Exploring a minibinder interface with a DUF6922 protein

The target was a DUF6922 domain-containing protein from a Patescibacteria bacterium, and the sequence used may represent one domain of it.

Target sequence: MNVVPSKFQPLFPSSNIQNLDIQGDKNYIIQTLLKNSTLDGWKWMLETYSNEDVSAVLKTSRLLTPKDVYFWGLFLHVPQSEILCLNKDLQKTPKTSWVY

Starting design, a 79-residue minibinder: SSEEDEKLLERILKFMAKIRGDFEAVESSPEFVREIERLIEEVEKMDISEAENSRVFKQLGAFLKRILRRIEAARRRRR

Predicted structure:
């Protein structure tokens, strides 16, 4: 319960999933699976995390593409106006990691 | 049964992958509309109260209905 099942290791090429905590690293895990996953990975995510947890990541992620966000917004029934990636007003106040 | 539920879940997830990949293709295809209707019917026939993953199946069913409404609305605008 506290670790990502080992079969999903290929979905996390930058991490050793034995070191991930399902609760402590939930935002990273969810964002990874929203961006790229197998069908089993999506099933596991939806079974493991609440809609609120997944929606929070959807709303604030800067790593998801507009296509990903559009799809997941429909799935989770999240208004596009609440999603950072789709809302120009939210993007106009950048305190983001793209600043280097 | 549990096996039938898992097969239905896999079918819905595969359809979600098609929607994610090319929503315009799904939106314009009568074949996909018919498949959405079949999937909704199969979810509604389930005894979801006793099914493992019942929350996921309720969410998937609601999603399929939202997709169907969007497709029907889009078809009316293009006619």
């Amino acid at each position: 319960m506290n670790v990502v099942p080992s079969k999903f290791q290929p979905l996390f090429p930058s991490s050793n999933i034995q070191n991930l905590d399902i609760q402590g690293d939930k935002n990273y895990i969810i964002q990874t699976l929203l961006k790229n996953s197998t069908l089993d990975g999506w099933k596991w995510m939806l079974e493991t995390y609440s809609n609120e947890d997944v929606s929070a990541v959807l709303k604030t992620s800067r790593l998801l593409t507009p296509k990903d966000v559009y799809f997941w917004g429909l799935f989770l029934h999240v208004p596009q106006s609440e999603i950072l990636c789709l809302n120009k007003d939210l993007q106009k106040t950048p305190k983001t990691s793209w600043v280097y | 049964s549990s096996e039938e539920d898992e097969k239905l879940l896999e079918r819905i997830l595969k359809f979600m992958a098609k929607i994610r990949g090319d929503f315009e293709a799904v939106e314009s295809s009568p074949e996909f509309v018919r498949e959405i209707e079949r999937l909704i019917e199969e979810v509604e026939k389930m005894d979801i109260s006793e099914a493992e993953n019942s929350r996921v199946f309720k969410q998937l069913g609601a999603f399929l209905k939202r997709i169907l409404r969007r497709i029907e609305a889009a078809r009316r605008r293009r006619r």

The site was mostly helical. It combined aromatic target residues, including Trp42, Phe71, Trp72 and Phe75, with several leucines and with polar residues such as Lys43, Asn51 and Asp68. The binder faced it with its first and fourth helices. All structures and binding effects here were computed, and would need experiments to confirm them. Each round began from the baseline, meaning the best design up to that point.

We begin with Leu13His, Lys14Arg, Arg20Ala and Phe63Gly, made together. Binder Leu13 had rested against target Leu39 and Lys43, Lys14 against Leu39, and Phe63 against Phe71, Leu74 and Phe75. Binder Arg20 had lain along target Trp42 and Phe71, hydrogen-bonded to the backbone of Leu34 and Lys35, and formed a salt bridge with Asp68. This variant was predicted to bind far less strongly, and it could not be placed reliably on the target. Losing so much nonpolar surface along with a salt bridge was a plausible cause, although no single mutation could be blamed.

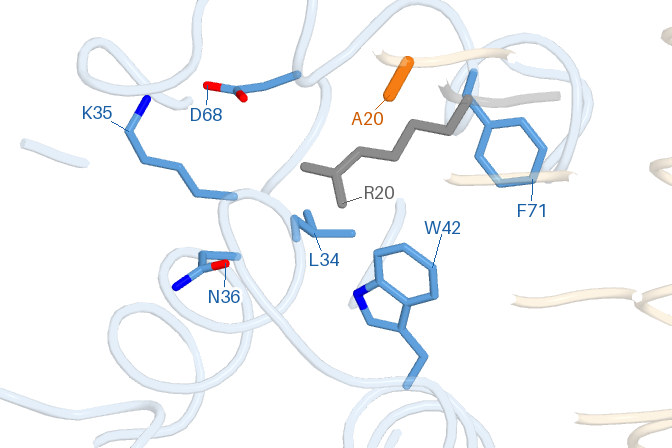
Arg20Ala near target Leu34, Lys35, Trp42, Asp68 and Phe71, with the old side chain gray, the new one orange and target residues blue. Only one of the repeated predictions is pictured each time, with dashes for its possible hydrogen bonds; some don't hold up in repeat predictions, and the text doesn't count them.

The second round combined Ile19Ala, Asn53Thr, Val56Ile and Gln59Ile. Binder Ile19 had touched target Phe71, loop residue Asn53 had grazed Lys43 and Glu47, and Val56 had met Leu46 and Glu47. Binder Gln59 had hydrogen-bonded to target Asn51 and leaned on Phe75. Predicted binding after these mutations was greatly reduced, with no dependable binding geometry. Isoleucine cannot supply glutamine's side-chain hydrogen bond, but that was only one possible cause.

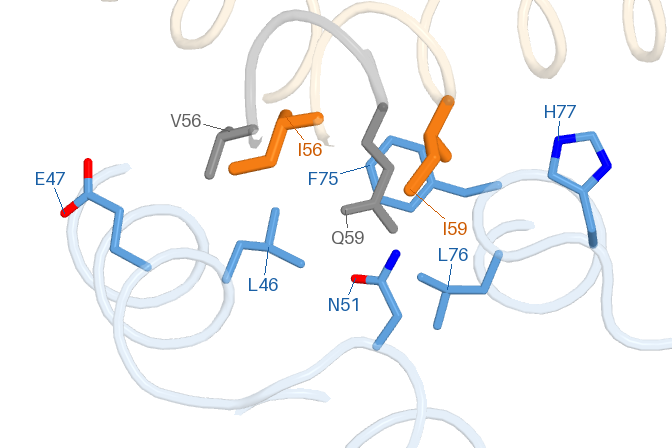
Gln59Ile and Val56Ile with target Leu46, Glu47, Asn51 and Phe75.

Next came Phe63Tyr alone, at the binder ring that sat among target Phe71, Leu74 and Phe75. With this mutation, the design ranked far below the baseline as a predicted binder, and its position on the target became uncertain. Tyrosine adds only a hydroxyl group, so this nonpolar patch may have offered it neither room nor a hydrogen-bonding partner.

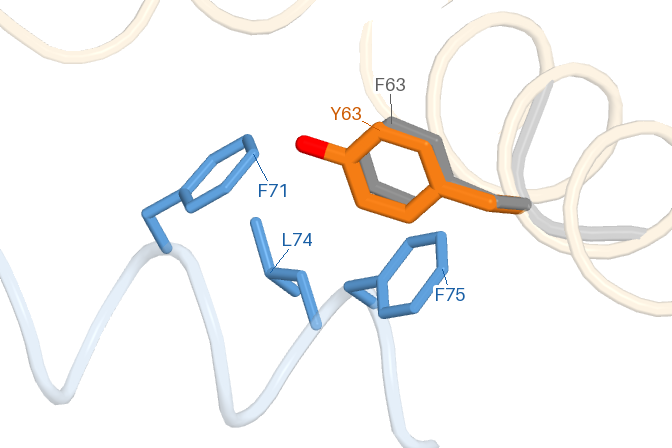
Phe63Tyr laid onto the earlier design's pose, beside target Phe71, Leu74 and Phe75.

Round four tested Val56Leu, where the binder's valine had contacted target Leu46 and Glu47. Our model estimated that the mutation boosted binding. Leucine kept the contact with target Leu46 but not Glu47, and binder Met16 lost touch with target Trp72. The contacts did not explain the gain, though leucine generally suits a helix better than valine, which branches close to the backbone. Val56Leu entered the baseline.

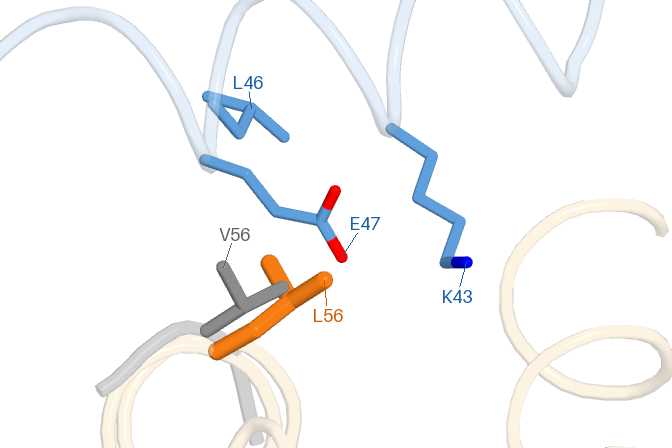
Val56Leu beside target Lys43, Leu46 and Glu47.

Ile19Ala was then tried by itself, shortening a binder side chain that lay on target Phe71. Carrying it, the modelled complex appeared less stable than the baseline. Alanine still reached that ring, but its neighbors rearranged. Among other shifts, binder Met16 left target Trp42 and Phe75 for Trp72, and binder Phe15 came onto target Phe71. The larger isoleucine probably covered the ring better and kept the helix seated.

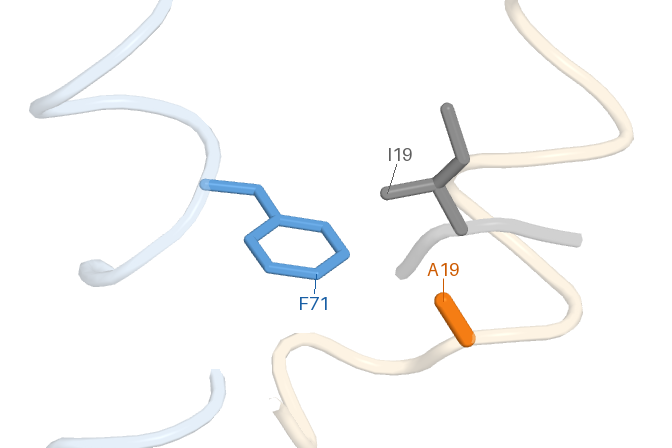
Ile19Ala against target Phe71.

Round six made Arg20Lys. In this baseline, the binder's arginine paired with target Asp68, lay on Trp42 and Phe71, and had hydrogen bonds to the backbone of Leu34, Lys35 and Lys67. The variant was predicted to bind about as strongly. Lysine gave up those hydrogen bonds, but kept the salt bridge and aromatic contacts and also reached target Trp72. A long carbon chain with a positive tip thus seemed sufficient. The baseline stayed as it was.

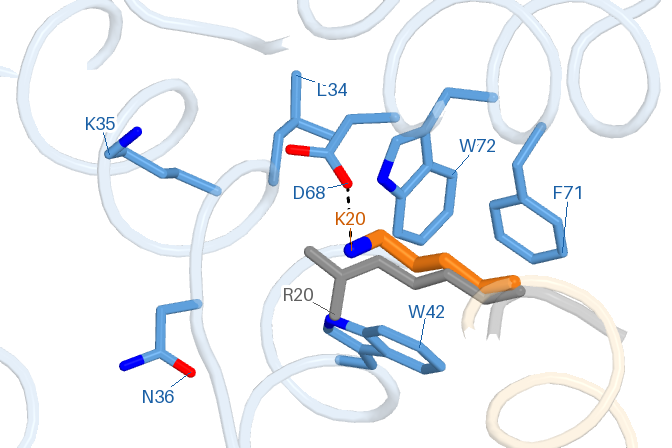
Arg20Lys among target Leu34, Lys35, Trp42, Asp68, Phe71 and Trp72.

Arg20Met replaced the same arginine, the partner of target Asp68, with a long but uncharged side chain. Computed binding after this mutation was reduced. Methionine lay against target Trp42, Phe71 and Trp72 but made no salt bridge, while binder Met16 slipped off Trp42 and Phe71. Since both lysine and methionine lost the hydrogen bonds to the backbone, the missing positive charge was the likeliest explanation.

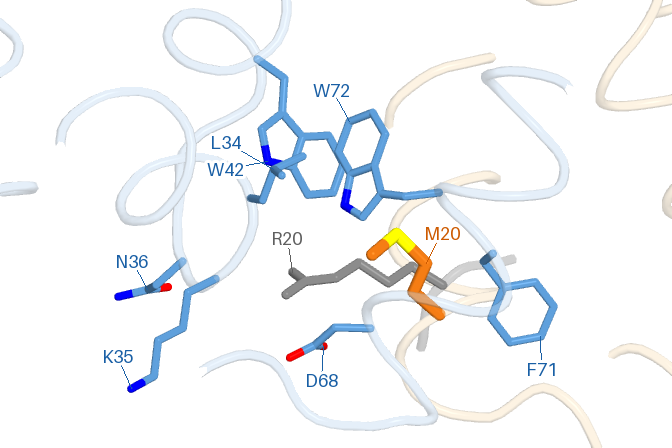
Arg20Met with target Trp42, Asp68, Phe71 and Trp72.

Round eight brought together Leu9Ile, Arg20Lys, Met46Leu and Arg70Ile. Binder Leu9 had touched target Lys43, Arg20 had held Asp68 and the nearby rings, and Arg70 had hydrogen-bonded to target Tyr70. Binder Met46, in a loop, had no lasting contact with the target. With these mutations, the design ranked above the baseline in predicted binding. Binder Ile9 stayed on target Lys43, Lys20 kept the salt bridge, and Ile70 settled against Leu74, while the new loop leucine remained out of steady contact. Nonpolar packing at binder position 70 may have helped, but no mutation could be singled out, and Arg20Lys alone had made little difference. All four were carried forward.

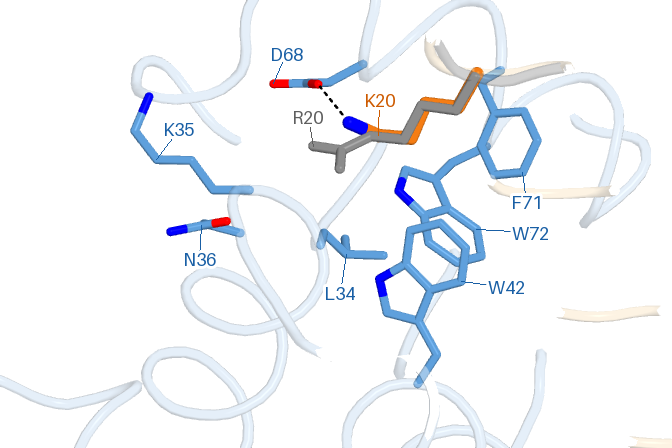
Arg20Lys near target Trp42, Asp68 and Phe71.

We turn to Lys14Val, where the binder's lysine had rested on target Leu39. Our model estimated that this left binding essentially unchanged. Valine touched the same leucine, suggesting that the contact needed only some hydrocarbon surface and did not depend on charge. The baseline kept its lysine.

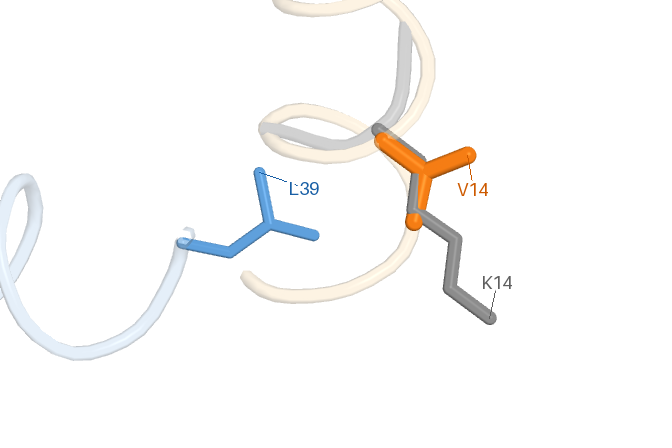
Lys14Val next to target Leu39.

Round ten introduced Gln59Tyr at the binder residue that hydrogen-bonded to target Asn51. Carrying the tyrosine, the modelled complex appeared far less stable than the baseline. Yet tyrosine still hydrogen-bonded to target Asn51, and it pressed against both that residue and Phe75. The contacts therefore did not account for the loss, although a bulky, rigid ring may have fitted poorly here.

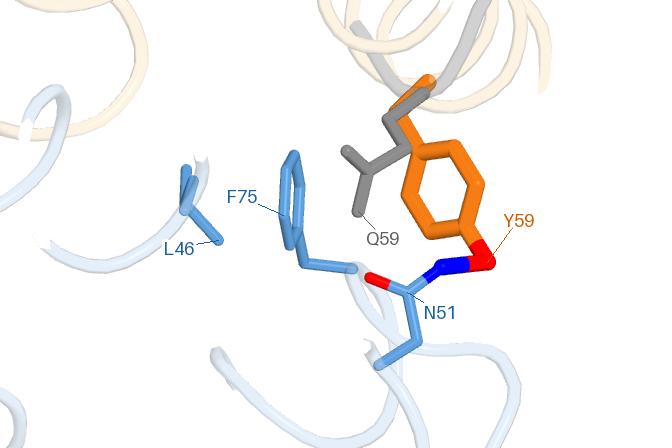
Gln59Tyr with target Leu46, Asn51 and Phe75.

Gln59Gly removed the side chain that reached target Asn51 altogether. This variant was predicted to bind less strongly than the baseline. The hydrogen bond disappeared, glycine only brushed target Phe75, and binder Met16 lost contact with target Trp42. Both the missing polar contact and glycine's tendency to loosen a helix could have contributed.

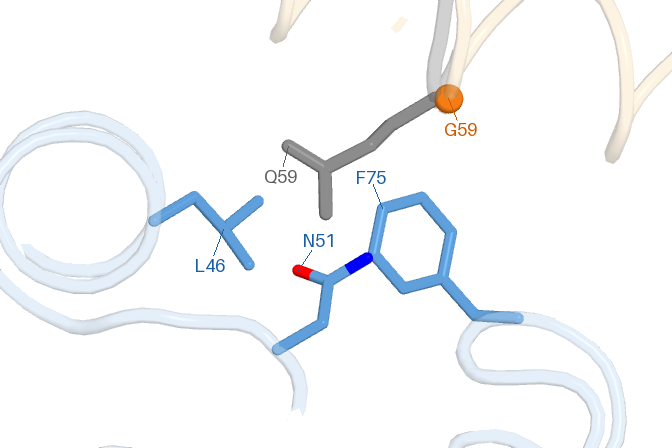
Gln59Gly near target Leu46, Asn51 and Phe75.

Gln59Arg put a longer, charged side chain in place of the same glutamine opposite target Asn51. Predicted binding after this mutation was about the same. Arginine kept the bond to target Asn51, added hydrogen bonds to the backbone of Leu46 and Tyr49, and lay against Leu46. Taken together, the variants suggested that this position suited a flexible polar side chain, with no clear reward for extra hydrogen bonds. Glutamine was retained.

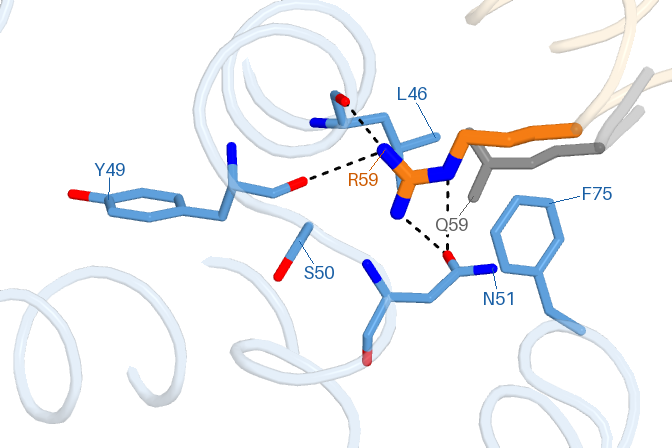
Gln59Arg beside target Leu46, Tyr49, Asn51 and Phe75.

Round thirteen combined Glu6Asp, Leu56Ile, Leu60Tyr and Arg66Gln. Binder Glu6 had formed a salt bridge with target Lys43, Leu56 had met Leu46, and Leu60 had met Phe75. Binder Arg66 had both touched and hydrogen-bonded to target Leu74 and His77, using the backbone of the former. With these mutations, the design fell far below the baseline as a predicted binder, and no trustworthy arrangement of the complex emerged. The shorter aspartate and glutamine might have missed their partners, or tyrosine might have crowded target Phe75, but these effects could not be separated.

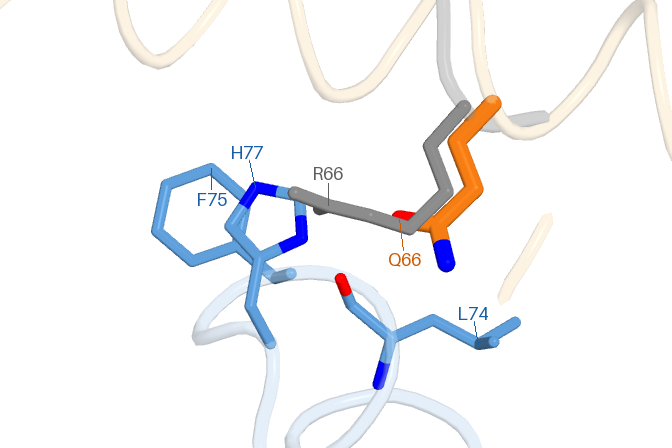
Arg66Gln with target Leu74, Phe75 and His77.

The following round made Leu13Met, Arg55Glu, Leu60Met and Phe63Tyr. Binder Leu13 had contacted target Leu39 and Lys43, and Arg55 had hydrogen-bonded to the backbone of Leu46. Binder Leu60 and Phe63 had shared target Phe75, with Phe63 also reaching Phe71 and Leu74. Our model estimated that this set sharply diminished binding, and it gave no reliable placement. Phe63Tyr had done as much by itself in an earlier design, so the result said little about its companions.

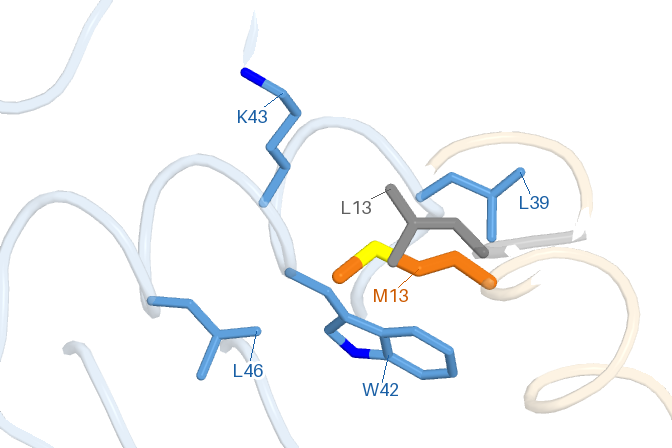
Leu13Met among target Leu39, Trp42, Lys43 and Leu46.

Arg55Ile came next, at the binder arginine that bonded to the backbone of target Leu46. Carrying it, the complex appeared less stable than the baseline in the prediction. Isoleucine made no persistent contact, and binder Met16 lost target Trp42 and Trp72. A short nonpolar side chain cannot donate a hydrogen bond to a backbone carbonyl, which may explain the decline.

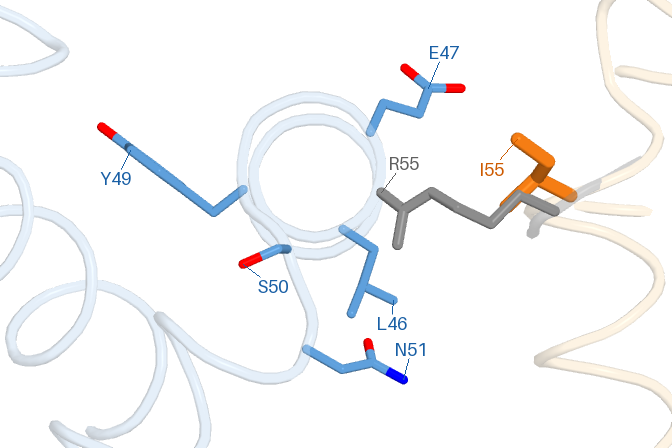
Arg55Ile near target Leu46, Glu47 and Tyr49.

Round sixteen isolated Leu60Met, where the binder's leucine had rested on target Phe75. This variant was predicted to bind more strongly. Methionine kept that contact, and binder Leu13 gained one with target Trp42. The flexible, sulfur-containing chain may have fitted the ring more closely and let the binder settle. The mutation joined the baseline, a reminder that a useful change can be hidden within an unfavorable group.

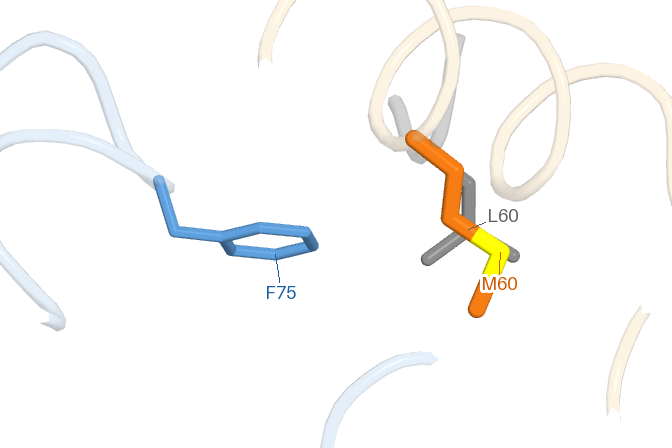
Leu60Met against target Phe75.

Round seventeen combined Lys14Glu, Lys45Ala, Asn53Arg and Ile67Leu. Binder Lys14 had lain on target Leu39, while Lys45, in the third helix, had no sustained target contact. Binder Asn53 and Ile67 had only skimmed target Glu47 and Leu74, respectively. Computed binding after these mutations was greatly reduced, and the binder's placement was unresolved. Such sparse contacts did not explain the loss, which might have involved the altered charges or the binder's own packing.

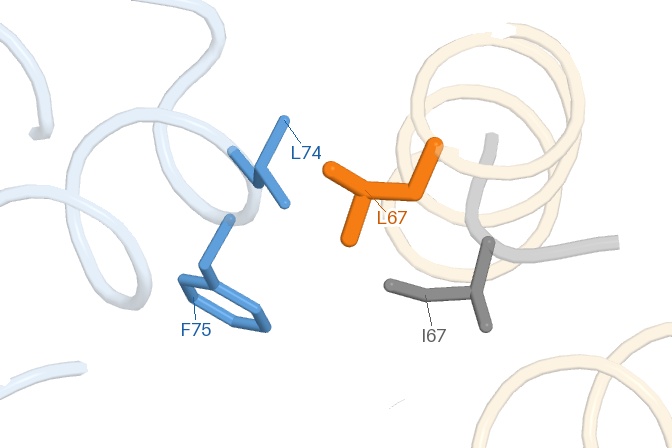
Ile67Leu laid onto the earlier design's pose, near target Leu74 and Phe75.

The best design overall was therefore the one from round sixteen, carrying Leu9Ile, Arg20Lys, Met46Leu, Val56Leu, Leu60Met and Arg70Ile. Its predicted binding was far better than that of the starting design, and its interface was modelled with confidence.

Final design: SSEEDEKLIERILKFMAKIKGDFEAVESSPEFVREIERLIEEVEKLDISEAENSRLFKQMGAFLKRILRIIEAARRRRR

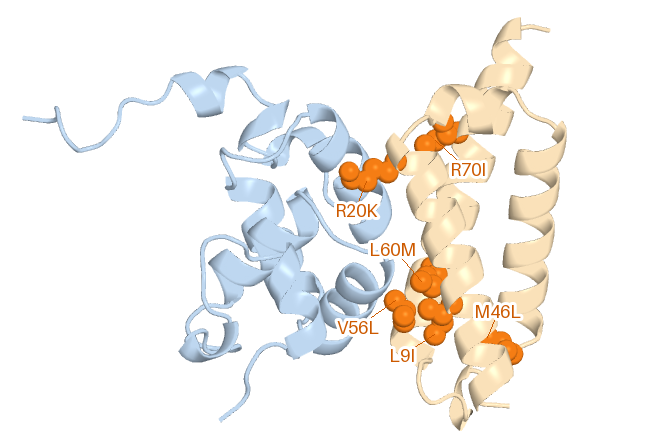
The whole final complex, with the target pale blue, the binder pale orange and side chains that differ from the start shown as orange spheres.

So what did this target want? The predictions favored close nonpolar packing over its aromatic patch: binder Phe63 against target Phe71, Leu74 and Phe75, Ile19 on Phe71, Met60 on Phe75, and Leu56 on Leu46. Binder Met16 spanned target Trp42, Phe71, Trp72 and Phe75, with Leu13, Ile9 and Ile70 extending the interface, although none of these was tested alone.

Around that patch, the predictions favored lysine or arginine at binder position 20 to pair with target Asp68, and glutamine or arginine at position 59 to reach target Asn51. Arginine was preferred to isoleucine at binder position 55, although its hydrogen bond was not a feature of the final model. Binder Glu6 and Arg66 supplied further polar contacts, also untested individually, while position 14 accepted lysine or valine. The changes to avoid, by these predictions, were a hydroxyl on the binder's ring at 63, tyrosine or glycine at 59, shrinking 19 to alanine, and losing the positive charge at 20.